The target was the bacterial trans-acting regulatory protein HvrA.

Target sequence: MTTVDLNALSLEDLKKLRKDVDSAIKNFEERKKKSALAELEAKAAELGFSLSELAGAGGRGRKVNPPKYRHPENPEMTWSGRGRQPDWYKEIVGAGTDPEDLLIAKSK

Starting antibody Fv (heavy chain H: and light chain L:, each numbered sequentially; target residues carry no prefix): VH: EVQLVESGGGLVQPGGSLRLSCAASGFTDDYYKDHWVRQAPGKGLEWVASISNRTGRTYYADSVKGRFTISADTSKNTAYLQMNSLRAEDTAVYYCARSVRYGDYIAIAYWGQGTLVTVSS VL: DIQMTQSPSSLSASVGDRVTITCRASQSIYRRLAWYQQKPGKAPKLLIYSASTLQSGVPSRFSGSRSGTDFTLTISSLQPEDFATYYCQQDLGYPYTFGQGTKVEIK

Backbone model:
């Protein structure tokens, strides 16, 4: 909550305050964007990717590892078999699923 | 045309042994699993054991673990179930079944006609 | 272990009736459920895999559906050749488990 008494300020002070509020709003949006990116990076890691891997579909310097395993319900949830195992993979295999049954069909 | 044919069933005394065979023909799949599923007289279906053709990994129901062994000879396209220390409750029709890949799914699509195993004094 | 609870144990219906058989998994199995038909003296026959996908050669009057851990096999218009026992089976993980079966009798 703000405790600023606007009726106590001169017109010149009100204009300065308006500029300072606008700047603070812009900085808040930048911090919020940075926090959102960190959250997305954490989520991508949970799925077995870096955010740059997922975003880099249009990038020029780094190959995306092709998916090898697919979640039995969510076809968008895949894992390359490289790096950290996703939580969904660990849970399903730990409950008795043969990892071969999660393999994505490959053309030969 | 694909076919699974079981053999080796019969009458055996408790504590005895039998070896079941499942001869497969006409299949072209790169990846499959072979299964044994049994059905006691008048009862439902019970999964017994499975083997992956690719990895050789085996799986067993708790009721048969340590007594039954599933194996496969891919050169003969034949799966086997070695049953030792047989008990009366092992009396059933034993079906050979094969699961194959449909896209990303593995489904038991093919069944033999079954072979009867009777365990009694 | 994943338990499959199938109901009813048996039912009687007339030719042309809509028949519904239910199977409940004790935990999530996603869509990893198959339905089988077995006629007396014969091996089981795959009807449906992946909860709702019809096997090749299975009549379109058969359908499968899922709501959470509840799975349903529906025969939209029962035919005389549908007299059989029906089983659900989870194929997510070992040990594989079957429901106890539903015997469908034609009135």

Every structure and every effect on binding reported here came from computation, not from experiment.

## Round 1

For the variant with H:D30T, L:L92F and L:G93A, predicted binding was weaker than for the starting design, the initial reference. In CDR-L3, L:F92 kept the leucine's backbone hydrogen bond to T97 and added packing against I92. L:A93 rested on G96, which the glycine had only grazed. H:30, in CDR-H1, made no lasting contact in either form. These contacts did not explain the decline.

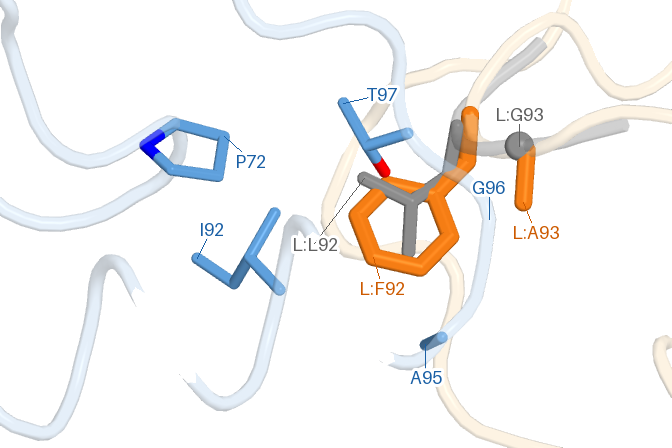
L:L92F and L:G93A near I92, G96 and T97, with old side chains in gray, new ones in orange and target residues in blue. Dashes in these pictures mark polar contacts in a single prediction; the text follows the consensus of the predictions, so the two can differ.

## Round 2

With only L:L92F and L:G93A made, the binder was again expected to grip more loosely than the reference. The same contacts with I92 and G96 appeared, and H:R54 also settled against E100. The pair was thus unfavorable in this background even without H:D30T, despite the added packing.

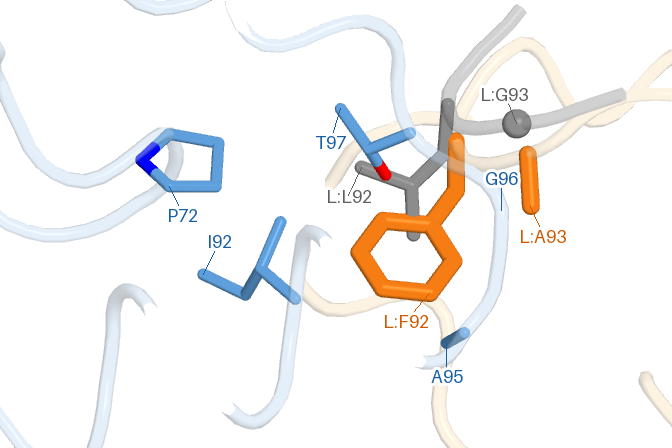
L:L92F and L:G93A beside P72, I92, A95, G96 and T97.

## Round 3

With H:I106E, L:Y30S and L:R32Y, computed binding came out far weaker than the reference's. The variant could not be placed reliably on the target, so only the old contacts offered clues. H:I106, in CDR-H3, had lain against D101, where a glutamate would probably be repelled. In CDR-L1, L:Y30 had covered H71, P72, E73 and I92, too broad a patch for serine, while L:R32 had touched P72 and hydrogen-bonded to the D101 backbone.

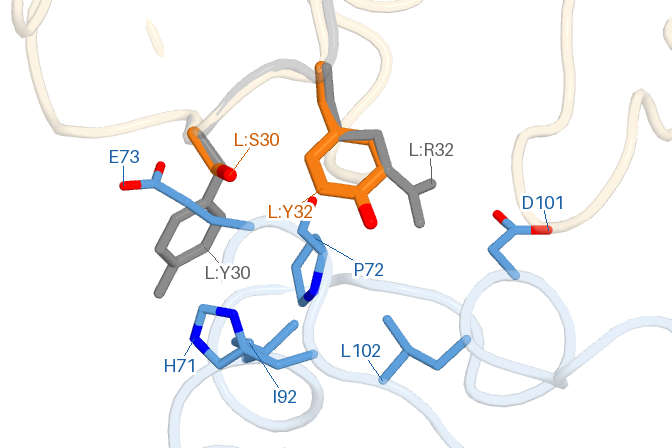
L:Y30S and L:R32Y near P72, E73, I92 and D101, with the variant laid onto the reference's pose.

## Round 4

The H:S99Q, H:I106L and L:R32G variant was expected to bind more strongly than the reference, and replaced it. H:L106 kept a nonpolar side chain against D101, and H:99 made no stable contact before or after. L:G32 gave up both of the arginine's interactions, which were evidently dispensable here.

Elsewhere, L:L92 came to rest on P72 and H:D104 gained a backbone hydrogen bond to R70, while H:R101 stopped packing against A105. Removing the long arginine may have let the loops settle differently, though no mutation could be credited alone.

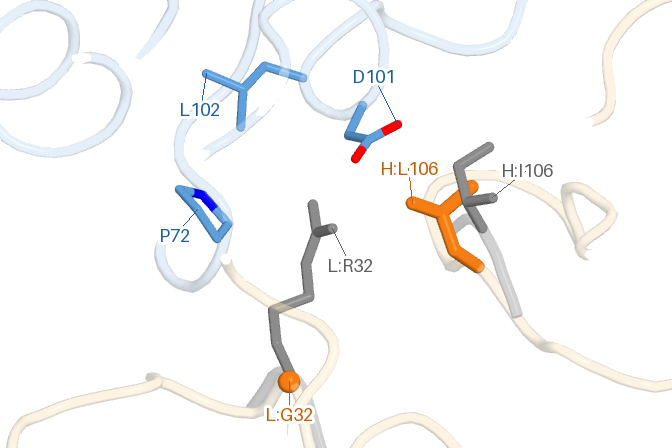
H:I106L and L:R32G beside P72, D101 and L102.

## Round 5

Once H:Y31E and L:Y30I were made, the modelled grip was looser than the reference's. H:Y31 had leaned on E100 and hydrogen-bonded to D101, whereas the glutamate only brushed E100. L:I30 reached the same target residues as the tyrosine, so the likelier liability was a negative charge beside E100 and D101. The contacts gained in round 4 also vanished, as did H:K33's packing against D98, although H:R101 returned to A105.

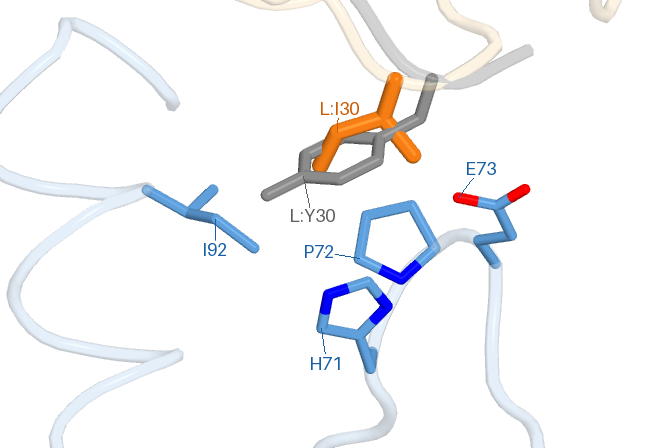
L:Y30I against H71, P72, E73 and I92.

## Round 6

With H:Y59R and L:Y30L, predicted binding fell far below the reference's. No dependable binding geometry emerged. H:Y59, in CDR-H2, had both lain against D98 and hydrogen-bonded to it, and L:Y30 had spanned the patch around P72. Arginine complements an aspartate's charge, but a flexible side chain may be a poor substitute for a well-placed ring and hydroxyl. Either tyrosine's loss could have been responsible.

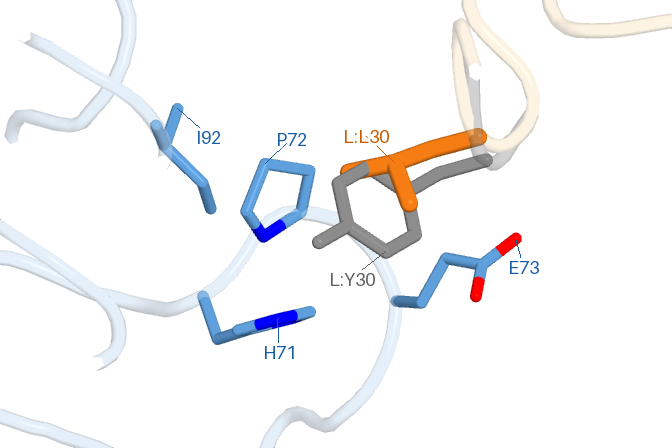
L:Y30L beside H71, P72, E73 and I92.

## Round 7

For H:R57H, H:Y105Q and L:Y94T, the expectation was weaker binding than the reference's. Histidine, shorter and mostly neutral, lost the salt bridge from H:R57 in CDR-H2 to D98, the most plausible cost. H:Q105 gave up only a glancing contact with R70. L:T94 retained the hydrogen bond to G96, which joins the two backbones and needs no particular side chain.

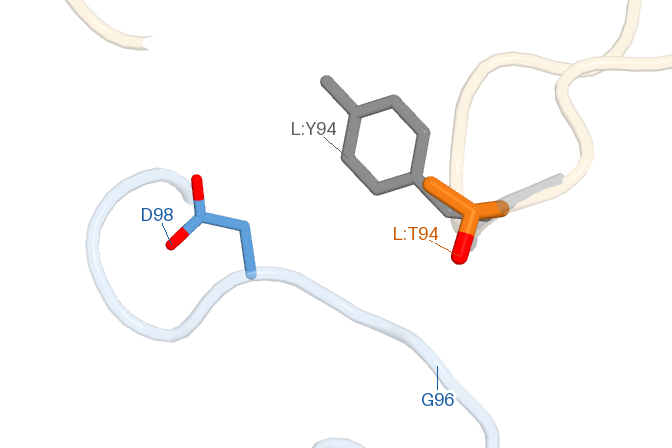
L:Y94T near G96 and D98.

## Round 8

Once H:Y31W, H:R54Q and H:R101F were made, the binder was predicted to hold far more loosely than the reference. Its position on the target was uncertain. In the reference, H:R54 in CDR-H2 formed a salt bridge with E100, H:R101 in CDR-H3 hydrogen-bonded to the backbone of E100 and L103, and H:Y31 engaged E100 and D101. Removing two positive charges from this acidic stretch probably hurt, and a phenylalanine side chain cannot donate hydrogen bonds.

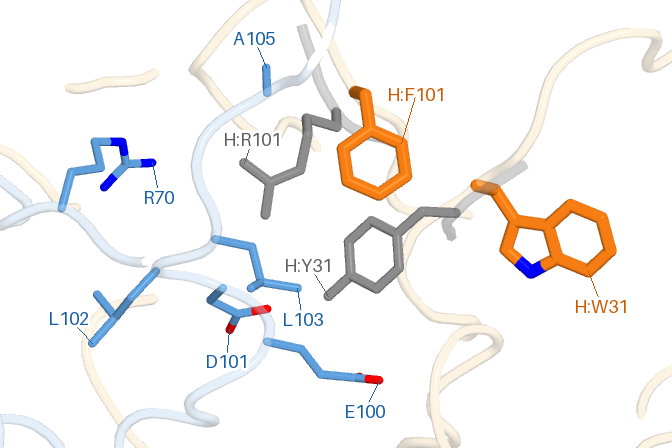
H:R101F and H:Y31W near E100, D101, L103 and A105, with the variant laid onto the reference's pose.

## Round 9

With H:A107M and L:G93A, computed binding came out stronger, and this variant became the reference. The methyl group of L:A93 again turned a marginal contact into packing against G96, whose lack of a side chain permits a close approach. H:107 had no persistent target contact as either residue, so any contribution was presumably indirect. H:D104 lost its backbone hydrogen bond to R70. Unlike in rounds 1 and 2, the alanine arrived alongside L:L92 and the round 4 mutations, so context may have mattered.

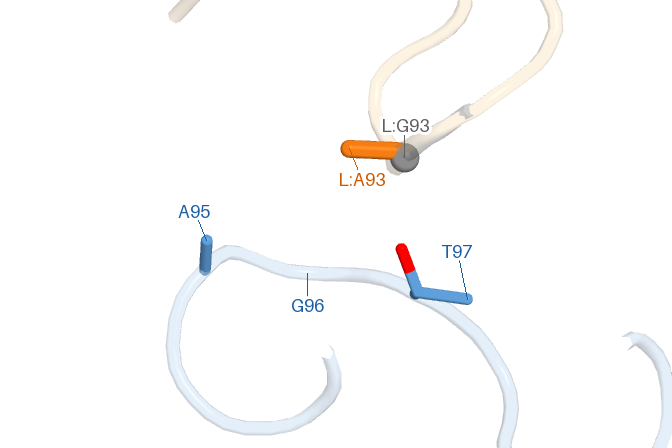
L:G93A beside A95, G96 and T97.

## Round 10

The H:T55S and H:Y105A variant was expected to bind on par with the reference, which was retained. In CDR-H2, H:T55 had only skimmed E100, whereas the serine hydrogen-bonded to it through both backbone and side chain. H:105 was not engaging the target, with or without its ring. Exposed hydrogen bonds compete with water, which may be why the new ones brought no net gain.

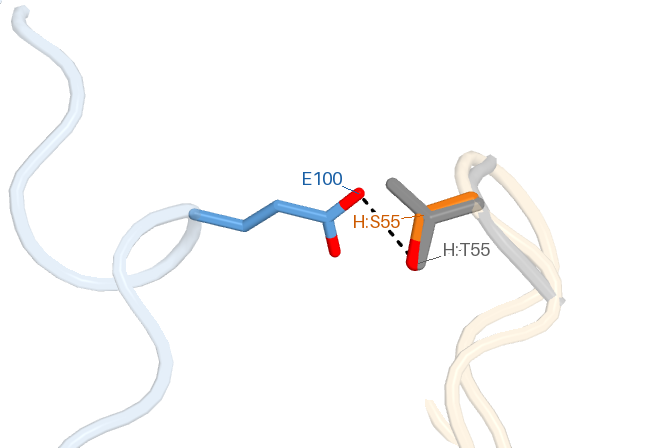
H:T55S beside E100.

## Round 11

With H:R54Y, H:R57P and L:Y30R made, the predicted grip was much looser than the reference's. The variant found no convincing placement. It lacked the arginines that had formed salt bridges with E100 and D98, as well as the ring that had covered the P72 patch. Proline might also have distorted CDR-H2, so several causes were plausible.

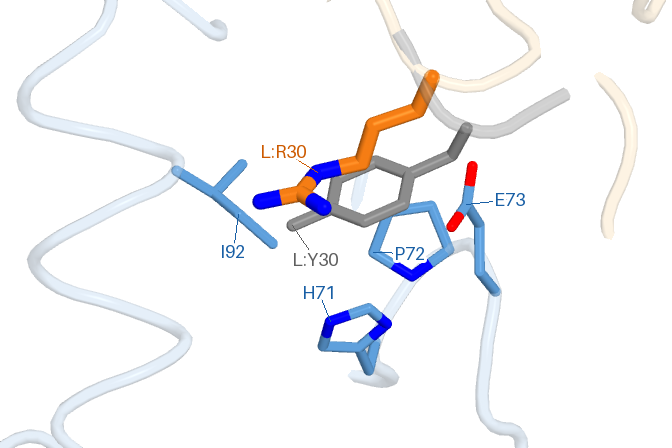
L:Y30R near H71, P72, E73 and I92.

## Round 12

With H:Y59T and H:D104V, modelled binding came out far weaker than the reference's. Threonine lost both the tyrosine's hydrogen bond and its packing at D98. H:K33 also stopped packing there, although H:R57 moved in. In CDR-H3, H:D104 had formed a salt bridge with R70 and a hydrogen bond to the A105 backbone, and valine offered only a backbone hydrogen bond to R70. Polar anchors were thus lost at separate sites, which probably explained the size of the drop.

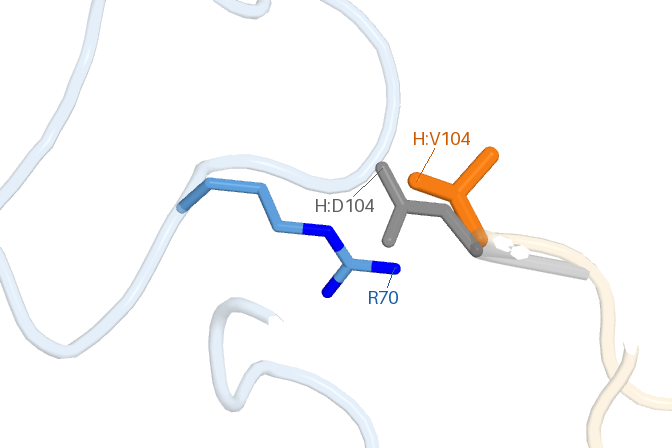
H:D104V beside R70, with the reference laid onto the variant's pose.

## Round 13

For H:R54Y, H:Y59L and L:L92H, predicted binding was weaker than the reference's. H:Y54 exchanged the E100 salt bridge for a faint contact with L103, and H:L59 scarcely reached D98, where H:K33's packing was lost too. L:H92 added a hydrogen bond to T97 but left P72. H:Y31 gained a hydrogen bond to E100 and L:Y94 met D98, apparently too little to offset the losses in CDR-H2.

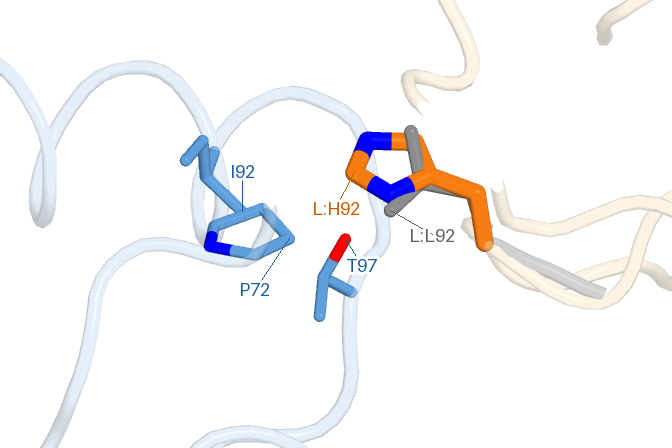
L:L92H near P72, I92 and T97.

## Round 14

Once H:S52T, H:D104S and L:A93D were made, the binder was expected to grip far more loosely than the reference. Its docking was too uncertain to assign contacts. Serine at H:104 could not supply the charge that had paired with R70. Aspartate at L:93 put a charge where a methyl group had met G96, and threonine may have crowded the hydrogen bond from H:S52, in CDR-H2, to E100.

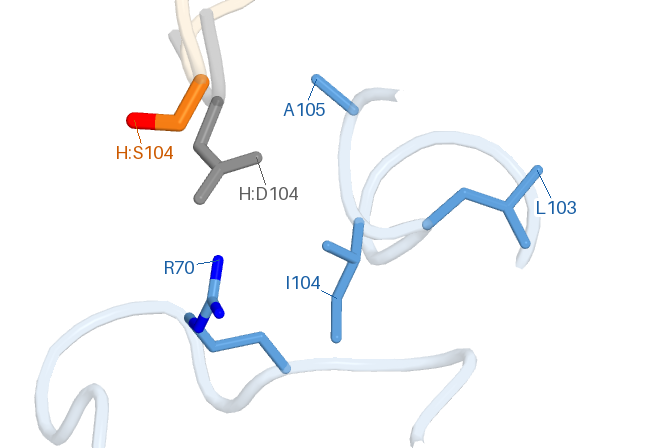
H:D104S near R70, L103, I104 and A105, with the variant laid onto the reference's pose.

## Round 15

With H:R54T, H:Y105P and L:R31N, computed binding was much weaker than the reference's. H:T54 made only slight contact with E100 in place of the salt bridge, L:N31 lost a marginal contact with E73, and H:K33 no longer lay against D98. H:105 remained out of contact, but proline could have strained CDR-H3 right beside H:D104. The loss of positive charge facing acidic residues likely contributed too.

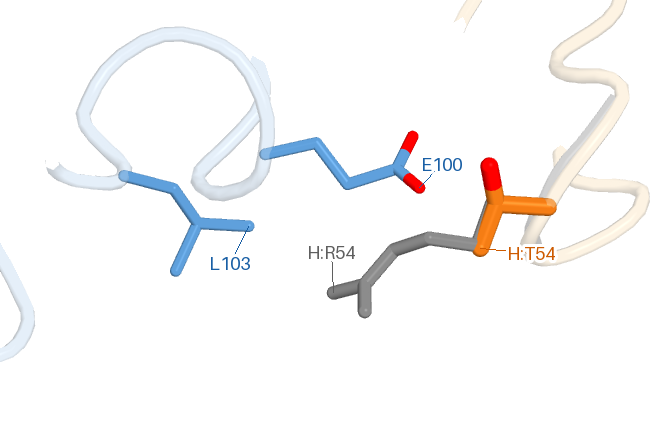
H:R54T beside E100 and L103.

## Round 16

The H:Y31S and L:L92F variant was predicted to bind more strongly and became the reference. By now H:Y31 only grazed E100, and serine did the same, without the charge introduced in round 5. L:F92 kept the backbone hydrogen bond to T97 and traded packing against P72 for the hydrophobic I92. The same L:F92 and L:A93 pair had fared poorly in rounds 1 and 2, so either the altered background suited it better or H:Y31S supplied the gain.

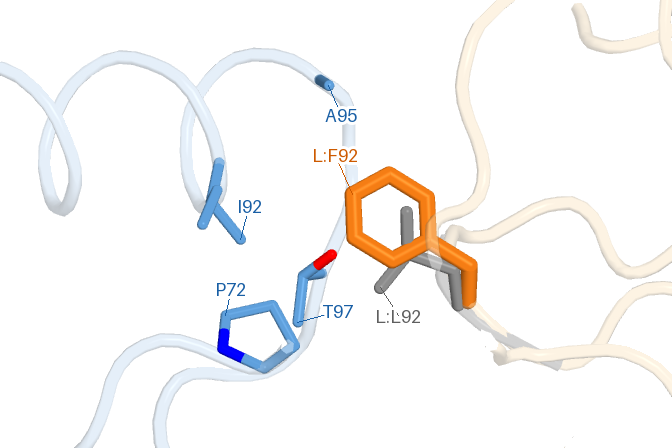
L:L92F near P72, I92, A95 and T97, with the previous reference laid onto the variant's pose.

## What the predictions favor

The round 16 design was the best overall, carrying H:Y31S, H:S99Q, H:I106L, H:A107M, L:R32G, L:L92F and L:G93A. Its predicted binding was far stronger than the starting design's, with moderate confidence in the modelled interface.

Final sequence: VH: EVQLVESGGGLVQPGGSLRLSCAASGFTDDSYKDHWVRQAPGKGLEWVASISNRTGRTYYADSVKGRFTISADTSKNTAYLQMNSLRAEDTAVYYCARQVRYGDYLMIAYWGQGTLVTVSS VL: DIQMTQSPSSLSASVGDRVTITCRASQSIYRGLAWYQQKPGKAPKLLIYSASTLQSGVPSRFSGSRSGTDFTLTISSLQPEDFATYYCQQDFAYPYTFGQGTKVEIK

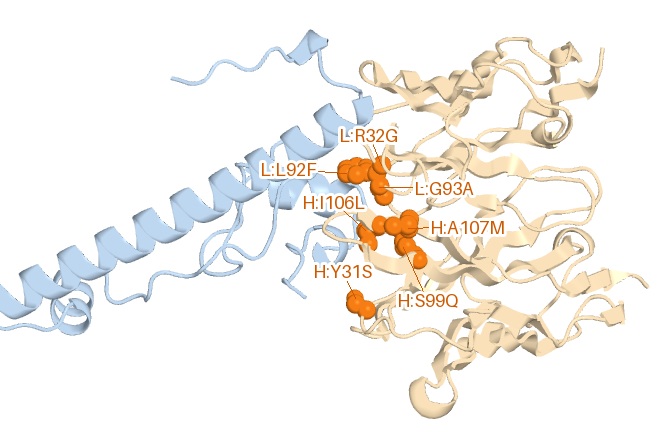
The whole final complex, with the target in pale blue, the binder in pale orange and side chains that differ from the start as orange spheres.

The predictions favored positive charges and hydrogen-bond donors facing the acidic D98, E100 and D101. H:K33, never mutated, formed salt bridges to all three in the final model. H:Y59 held D98 with its ring and hydroxyl, H:S52 hydrogen-bonded to E100, and H:R101 bonded to the backbone of E100 and L103. Arginines at H:54 and H:57 also looked worth keeping, although their salt bridges were absent from the final model. R70 called for the opposite charge, supplied by H:D104.

Around P72 and I92, the predictions favored aromatic rings at L:30 and, in the final background, L:92. Alanine at L:93 fitted against G96, leucine at H:106 lay against D101, and the framework residue L:R66 paired with E73. Small residues sufficed at H:31 and L:32.

The changes to avoid were new acids at H:31, H:106 or L:93, prolines at H:57 or H:105, and replacement of H:R54, H:Y59, H:D104 or L:Y30. Every variant with one of these was predicted to bind more weakly, though each also carried other mutations, so none of these changes was tested alone.